The target was an SH3 domain-containing protein from Streptomyces.

Target sequence: MRKRTAVLSAFGAAVVALSVPTSAQAATWTPTKATQHAEIRECYRASCASTGVIFPEMPVWWSHYAYNSVGNKWYYVKNDNGNTGWVYCKNLTAGC

Starting nanobody binder (both chains numbered sequentially): EVQLVESGGGLVQAGGSLRLSCVASGITLSKSPNAWYRQPPGNERDWVATIYKTKTYYADSVKGRFTVSRDNAKNTLYLQMNSLEPEDTATYYCWDYSNNIWGQGTLVTVSS

Folding the sequences together gives this model.
């Protein structure tokens, strides 16, 4: 008959306390600028819904990029208002 | 309470002019970029014009016809629309970037 359930629970609790989540990897955000007004898109197509905007004179950063199915380069950006998403490469000075 | 209230929409003949107003309360428009958007019937909302500090920006379709301005003492954003075309028919919305707040919209109908 198992009678040391409290012992396993105590070790389990200690393990849970020591299982602090691994460090979150901070995204590397590179400063850039908008070349014109553009919508931040939820995916890397112009038809995707807007999640925010960028425009000249406002801070913008990018972290990574992708190419869509037709070969167009899109950057994953953030603005200084907490919006994130995809912007077509011609709309950033980071370029294509 | 924070709100933006548009006014000045209506029915106008092609070639005519309208001035839209957007009065803000609970926020200070001059601390943020402010914009006009429009939503044509059955279509997505499109950007029209933005003002930030002393600079203005316009969609290609309205350049030279529309002027965005702001009266900081009245906390009011304006859109002067000249040489109106039937394609300008839409509900016009004002927008504040920093608070991400939209107004209720004002309908502009341009008849040919």
């Amino acid at each position: 008959m198992r009678k040391r359930t409290a012992v396993l629970s105590a070790f389990g609790a200690a393990v849970v306390a020591l299982s602090v989540p691994t460090s979150a990897q901070a995204a590397t955000w590179t400063p850039t600028k908008a070349t014109q007004h553009a919508e931040i898109r939820e995916c890397y197509r112009a038809s995707c819904a807007s999640t925010g905007v960028i425009f000249p004179e406002m801070p913008v950063w990018w972290s990574h990029y992708a190419y869509n199915s037709v070969g167009n380069k899109w950057y994953y950006v953030k603005n200084d208002n907490g919006n994130t998403g995809w912007v077509y490469c011609k709309n950033l000075t980071a370029g294509c | 309470e924070v709100q933006l209230v548009e006014s000045g929409g209506g029915l106008v003949q092609a070639g005519g002019s309208l001035r839209l107003s957007c009065v803000a309360s609970g926020i200070t428009l001059s601390k943020s970029p402010n914009a006009w958007y429009r939503q044509p019937p059955g279509n997505e909302r499109d950007w029209v014009a933005t003002i930030y500090k002393t600079k203005t920006y316009y969609a290609d379709s309205v350049k030279g016809r529309f002027t965005v301005s702001r009266d900081n003492a009245k906390n009011t954003l304006y859109l002067q629309m000249n040489s109106l075309e039937p394609e300008d028919t839409a509900t016009y919305y004002c927008w504040d970037y920093s608070n991400n707040i939209w107004g209720q919209g004002t309908l502009v109908t341009v008849s040919s």

All structures and binding effects described here were computed rather than measured, and remain predictions however plausible they appear.

The first design, Y52F/Y97R, was a large downgrade to predicted binding. In the starting binder, Tyr52 in CDR2 lay against target Glu57 and Met58. Tyr97 in CDR3 contacted target Val53, Phe55, Met58 and Asn81 and hydrogen-bonded to Asp80 and Asn81. The variant could not be placed reliably on the target, and the two mutations' effects could not be separated.

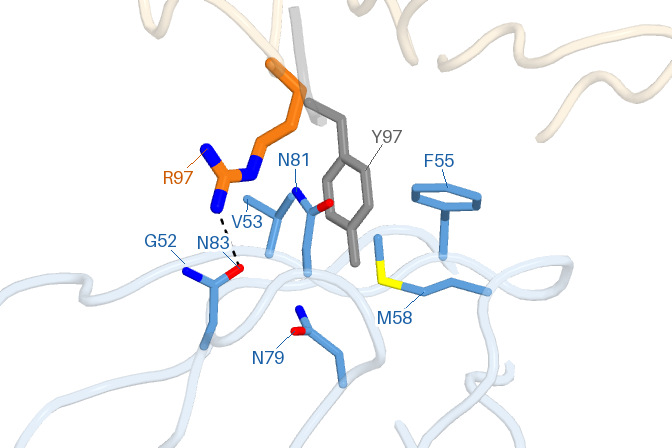
Y97R near target Val53, Phe55, Met58 and Asn81, with the old side chain gray, the new one orange and target residues blue. The close-ups each come from a single predicted structure, whose polar contacts are dashed; the discussion ignores those that don't recur across predictions.

What T54R did to predicted binding, relative to the starting binder, was essentially nothing. Neither threonine nor arginine at this CDR2 position made a persistent target contact, and the mutation was dropped.

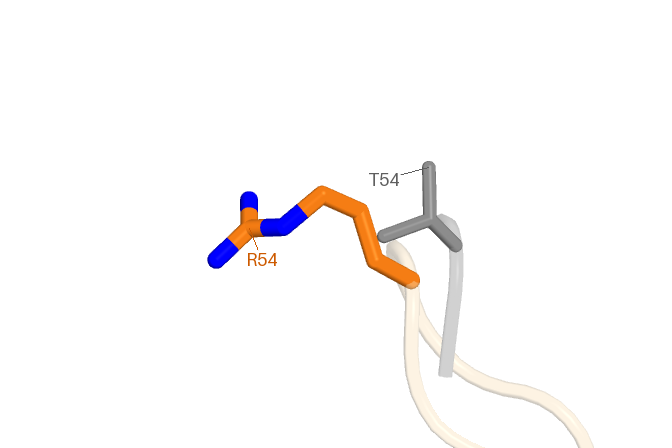
T54R, with no target residue close enough to be drawn.

The S98R variant was predicted to bind more strongly. Ser98 in CDR3 had only grazed target Asn81, whereas arginine hydrogen-bonded to it and formed a salt bridge with Asp80. A long, positive side chain apparently suited this acidic, polar loop. This design became the running best.

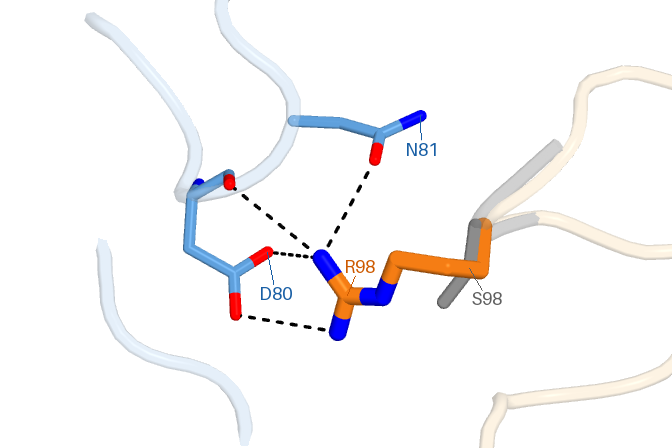
S98R beside target Asp80 and Asn81.

When Y97K was made in this binder, predicted binding fell sharply. Binder Tyr97 had covered target Val53, Phe55 and Met58 while hydrogen-bonding to Asn79, Asp80 and Asn81. Lysine gave no dependable model of the complex, perhaps because a flexible, charged chain could not replace a ring on that nonpolar patch.

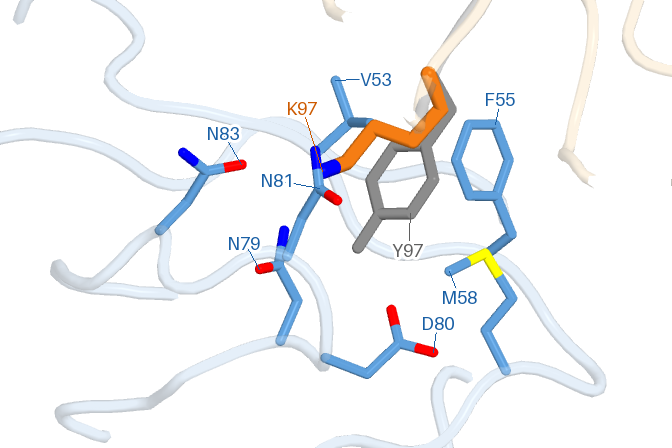
Y97K overlaid on the earlier pose, near target Val53, Phe55, Met58 and Asp80.

For Y97A, the prediction was a steep decline from the running best. Alanine removed both the ring and the hydroxyl, and no clear binding position emerged. Since it added no charge, the loss of tyrosine's own contacts seemed sufficient to disrupt the interface.

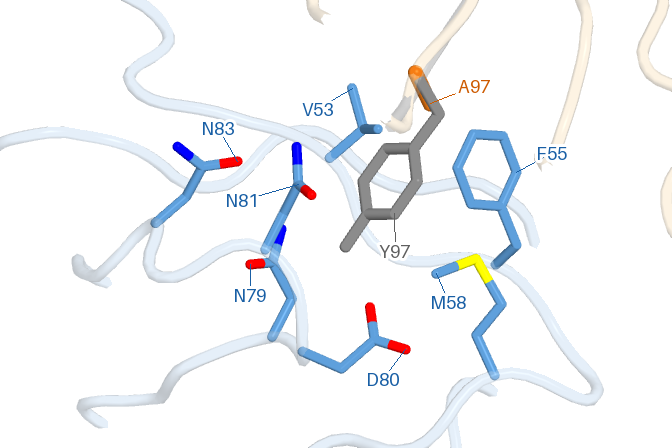
Y97A overlaid on the earlier pose, near target Val53, Phe55, Met58 and Asn81.

Y52R/R98N amounted to a major downgrade in modelled binding. It replaced the binder ring lying against target Glu57 and Met58, and also removed the charge that paired with Asp80. The resulting complex was too uncertain to show which loss mattered more.

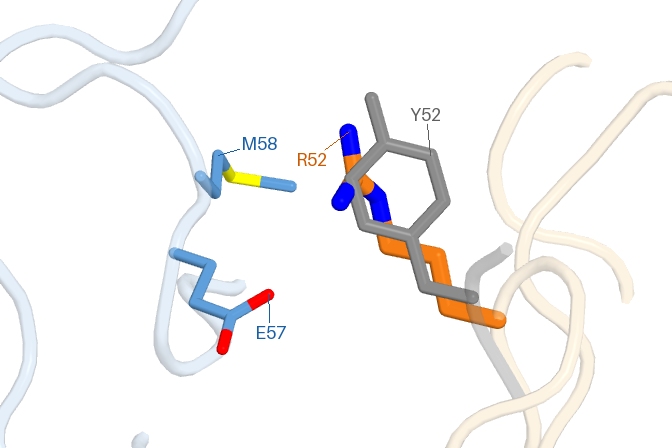
Y52R near target Glu57 and Met58.

The effect of Y57W/R98K on predicted binding was to reduce it. Binder Tyr57 in CDR2 had rested on target Pro56, and tryptophan reached Glu57 as well. Binder Lys98 kept the Asp80 salt bridge but not the hydrogen bond to Asn81, and Tyr97 lost its bond to the Asn81 backbone. Weaker hydrogen bonding may have been responsible, although neither mutation was tested alone.

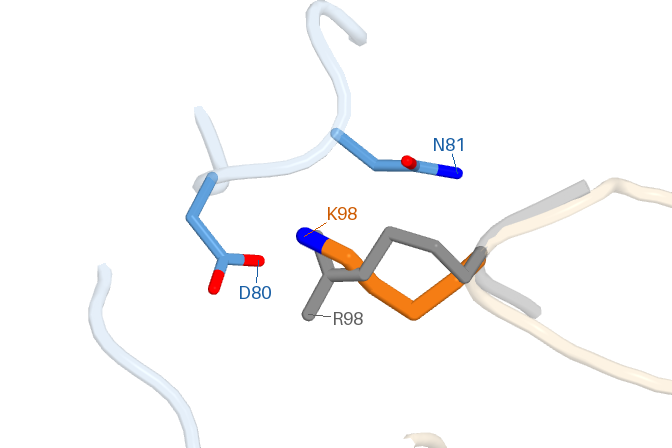
R98K beside target Asp80 and Asn81.

The Y57V variant was expected to bind about as strongly as the running best. Valine gave up the contact with target Pro56 and only brushed His37, while binder Trp95 lost contact with Phe55. New hydrogen bonds may have compensated: binder Tyr37 and Thr50 bonded to target His37, and Arg98 gained a backbone bond to Asn81. The mutation was not retained.

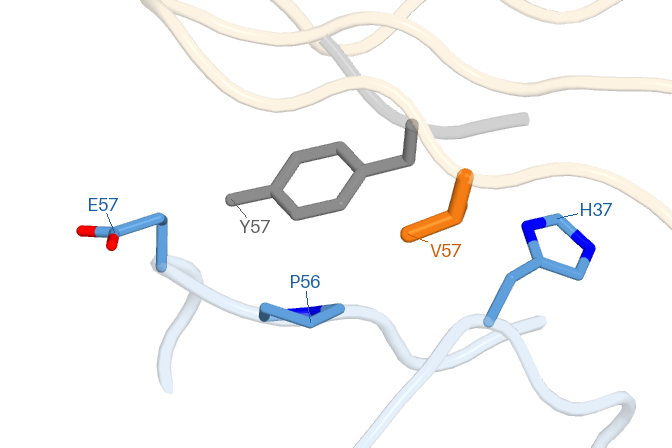
Y57V near target His37, Pro56 and Glu57.

With R98L, computed binding went down steeply. Leucine made a backbone hydrogen bond to target Asn81 but could supply neither arginine's side-chain bond nor its salt bridge with Asp80. Binder Pro33 in CDR1 also lost contact with target Met58. A nonpolar side chain appeared poorly matched to this loop.

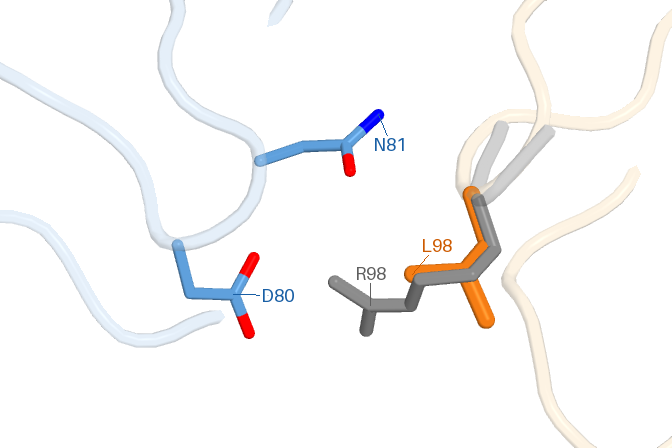
R98L beside target Asp80 and Asn81.

For T50V/Y57F, the prediction was an improvement over the running best. Both CDR2 mutations removed a hydroxyl. Binder Val50 met target Phe55 as threonine had, and Phe57 extended from Pro56 to Glu57. Binder Trp47 gained contact with Phe55 and Arg98 added a backbone bond to Asn81, while Pro33 and Tyr97 left Phe55 and Tyr52 left Glu57. Less polar surfaces may have suited Phe55 and Pro56, but neither mutation could be credited individually. Both were carried forward.

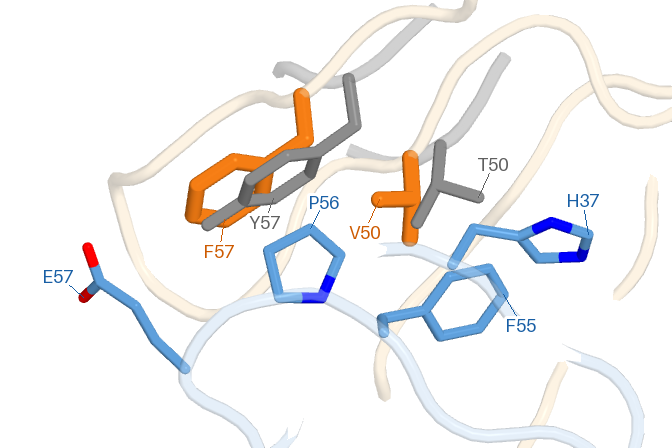
T50V/Y57F near target His37, Phe55, Pro56 and Glu57.

K55G/W95L was an upgrade to predicted binding. Glycine in CDR2 gave up binder Lys55's salt bridge with target Glu57. In CDR3, Trp95 had lain against target Val53 and Phe55, whereas leucine made only slight contact with Phe55. Elsewhere, binder Ala35 and Tyr37 gained contact with Phe55, and Tyr37 hydrogen-bonded to His37. The direct losses did not explain the gain, though smaller side chains may have let the surfaces settle closer. The pair joined the running best.

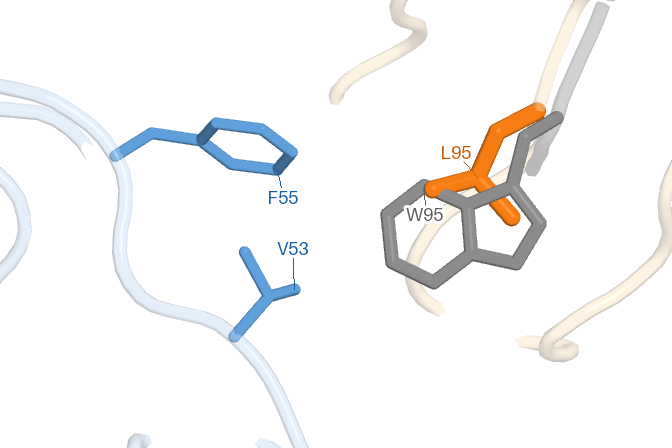
W95L near target Val53 and Phe55.

What Y52E did to modelled binding was reduce it greatly. Binder Tyr52 had been hydrogen-bonded to the backbone of target Pro56, and no reliable complex formed with glutamate. A carboxylate could not donate a bond to a backbone carbonyl, and may also have been repelled by nearby target Glu57.

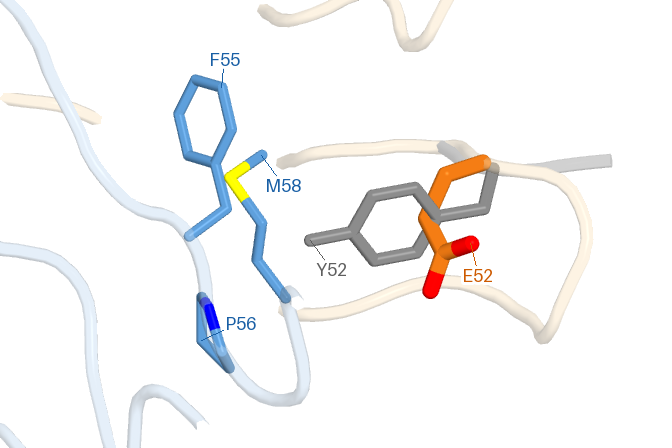
Y52E overlaid on the earlier pose, near target Phe55, Pro56 and Met58.

The Y97F variant was predicted to bind far less strongly, and its position on the target was unresolved. Phenylalanine retained the ring that had covered target Val53, Phe55 and Met58, but lacked the hydroxyl for bonding to Asn79 and Asp80. Together with the lysine and alanine results, this suggested that the site needed both the polar tip and the ring that positioned it.

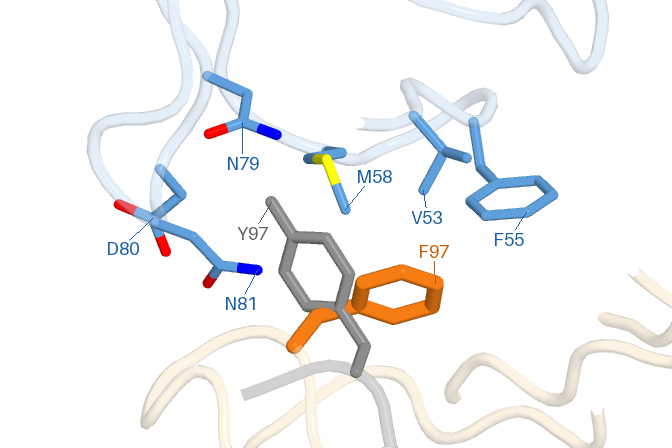
Y97F near target Val53, Phe55, Met58, Asn79 and Asp80.

When V50M/F57W was introduced, predicted binding dropped substantially. Binder Val50 had sat against target Phe55, and Phe57 against Pro56 and Glu57. Both replacements were bulkier, and the variant had no well-defined placement. Crowding was a possible cause, but could not be assigned to either position.

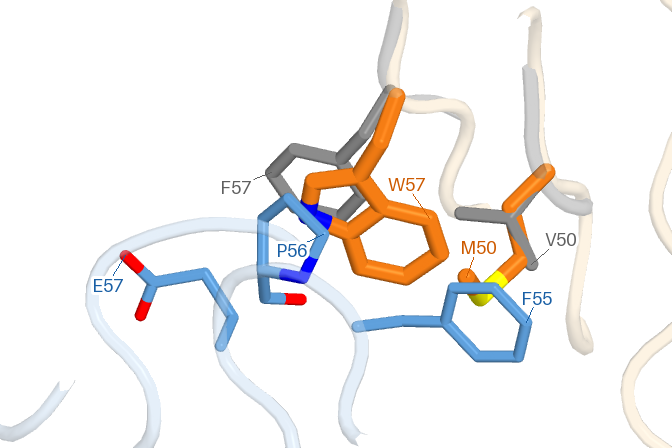
V50M/F57W overlaid on the earlier pose, near target Phe55, Pro56 and Glu57.

For T54R, tested again in the current background, the prediction was an improvement over the running best. Threonine made no lasting contact, but arginine now lay along target Glu57 and Pro59, without a salt bridge. Binder Pro33 and Tyr52 gained contact with Phe55, Tyr52 bonded to the Met58 backbone, and Tyr37 left Phe55. The intervening mutations, perhaps including the neighboring K55G, had apparently brought the target within arginine's reach. The mutation was kept.

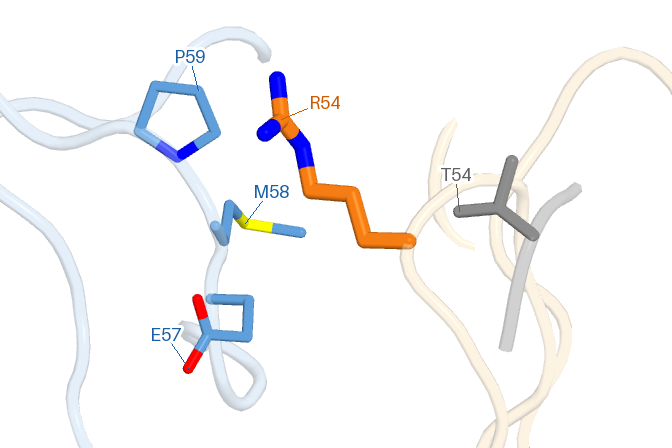
T54R near target Glu57, Met58 and Pro59, with the old binder overlaid on the new pose.

Y97K, repeated on this running best, was a large downgrade to computed binding. Tyrosine had still linked target Val53, Phe55 and Met58 to the Asn79–Asn81 segment, and lysine again yielded no trustworthy complex. The gains elsewhere evidently did not make binder Tyr97 dispensable.

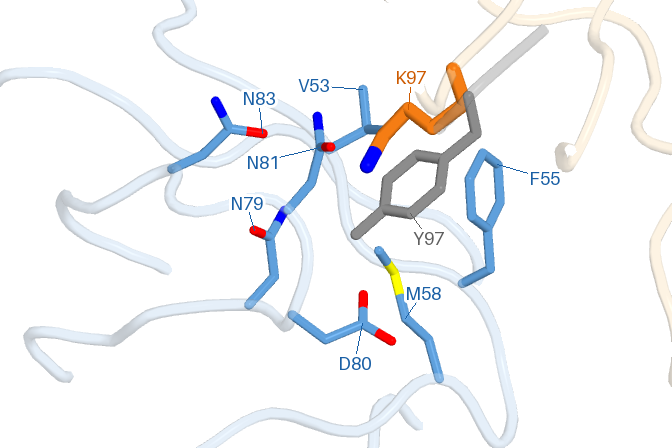
Y97K near target Val53, Phe55, Met58, Asn79, Asp80 and Asn81.

The best design overall carried T50V/T54R/K55G/Y57F/W95L/S98R. It was predicted to bind far better than the starting binder, with a confidently modelled interface.

Final sequence: EVQLVESGGGLVQAGGSLRLSCVASGITLSKSPNAWYRQPPGNERDWVAVIYKRGTFYADSVKGRFTVSRDNAKNTLYLQMNSLEPEDTATYYCLDYRNNIWGQGTLVTVSS

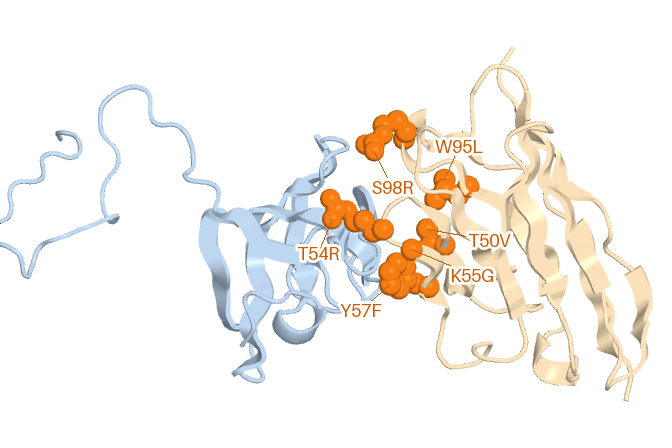
The final complex, with the target pale blue, the binder pale orange and side chains that differ from the start as orange spheres.

The predictions favored a binder that enclosed target Phe55 with nonpolar and aromatic side chains, here Pro33, Ala35, Trp47, Val50, Tyr52 and Tyr97, while satisfying the polar groups around it. Binder position 97 needed tyrosine, with its ring against target Val53, Phe55 and Met58 and its hydroxyl toward Asn79 and Asp80. Arginine was preferred at 98 for target Asp80 and Asn81. Binder Tyr52 hydrogen-bonded to the target backbone at Pro56 and Met58, and framework Tyr37 to His37. Binder Phe57 and Arg54 covered the target's Pro56–Pro59 stretch, although arginine helped only in the later background. Neither a lysine salt bridge from 55 nor tryptophan at 95 was required.

The predictions argued against every tested replacement of binder Tyr97, even phenylalanine, as well as leucine at 98, glutamate at 52, and enlarging positions 50 and 57 together.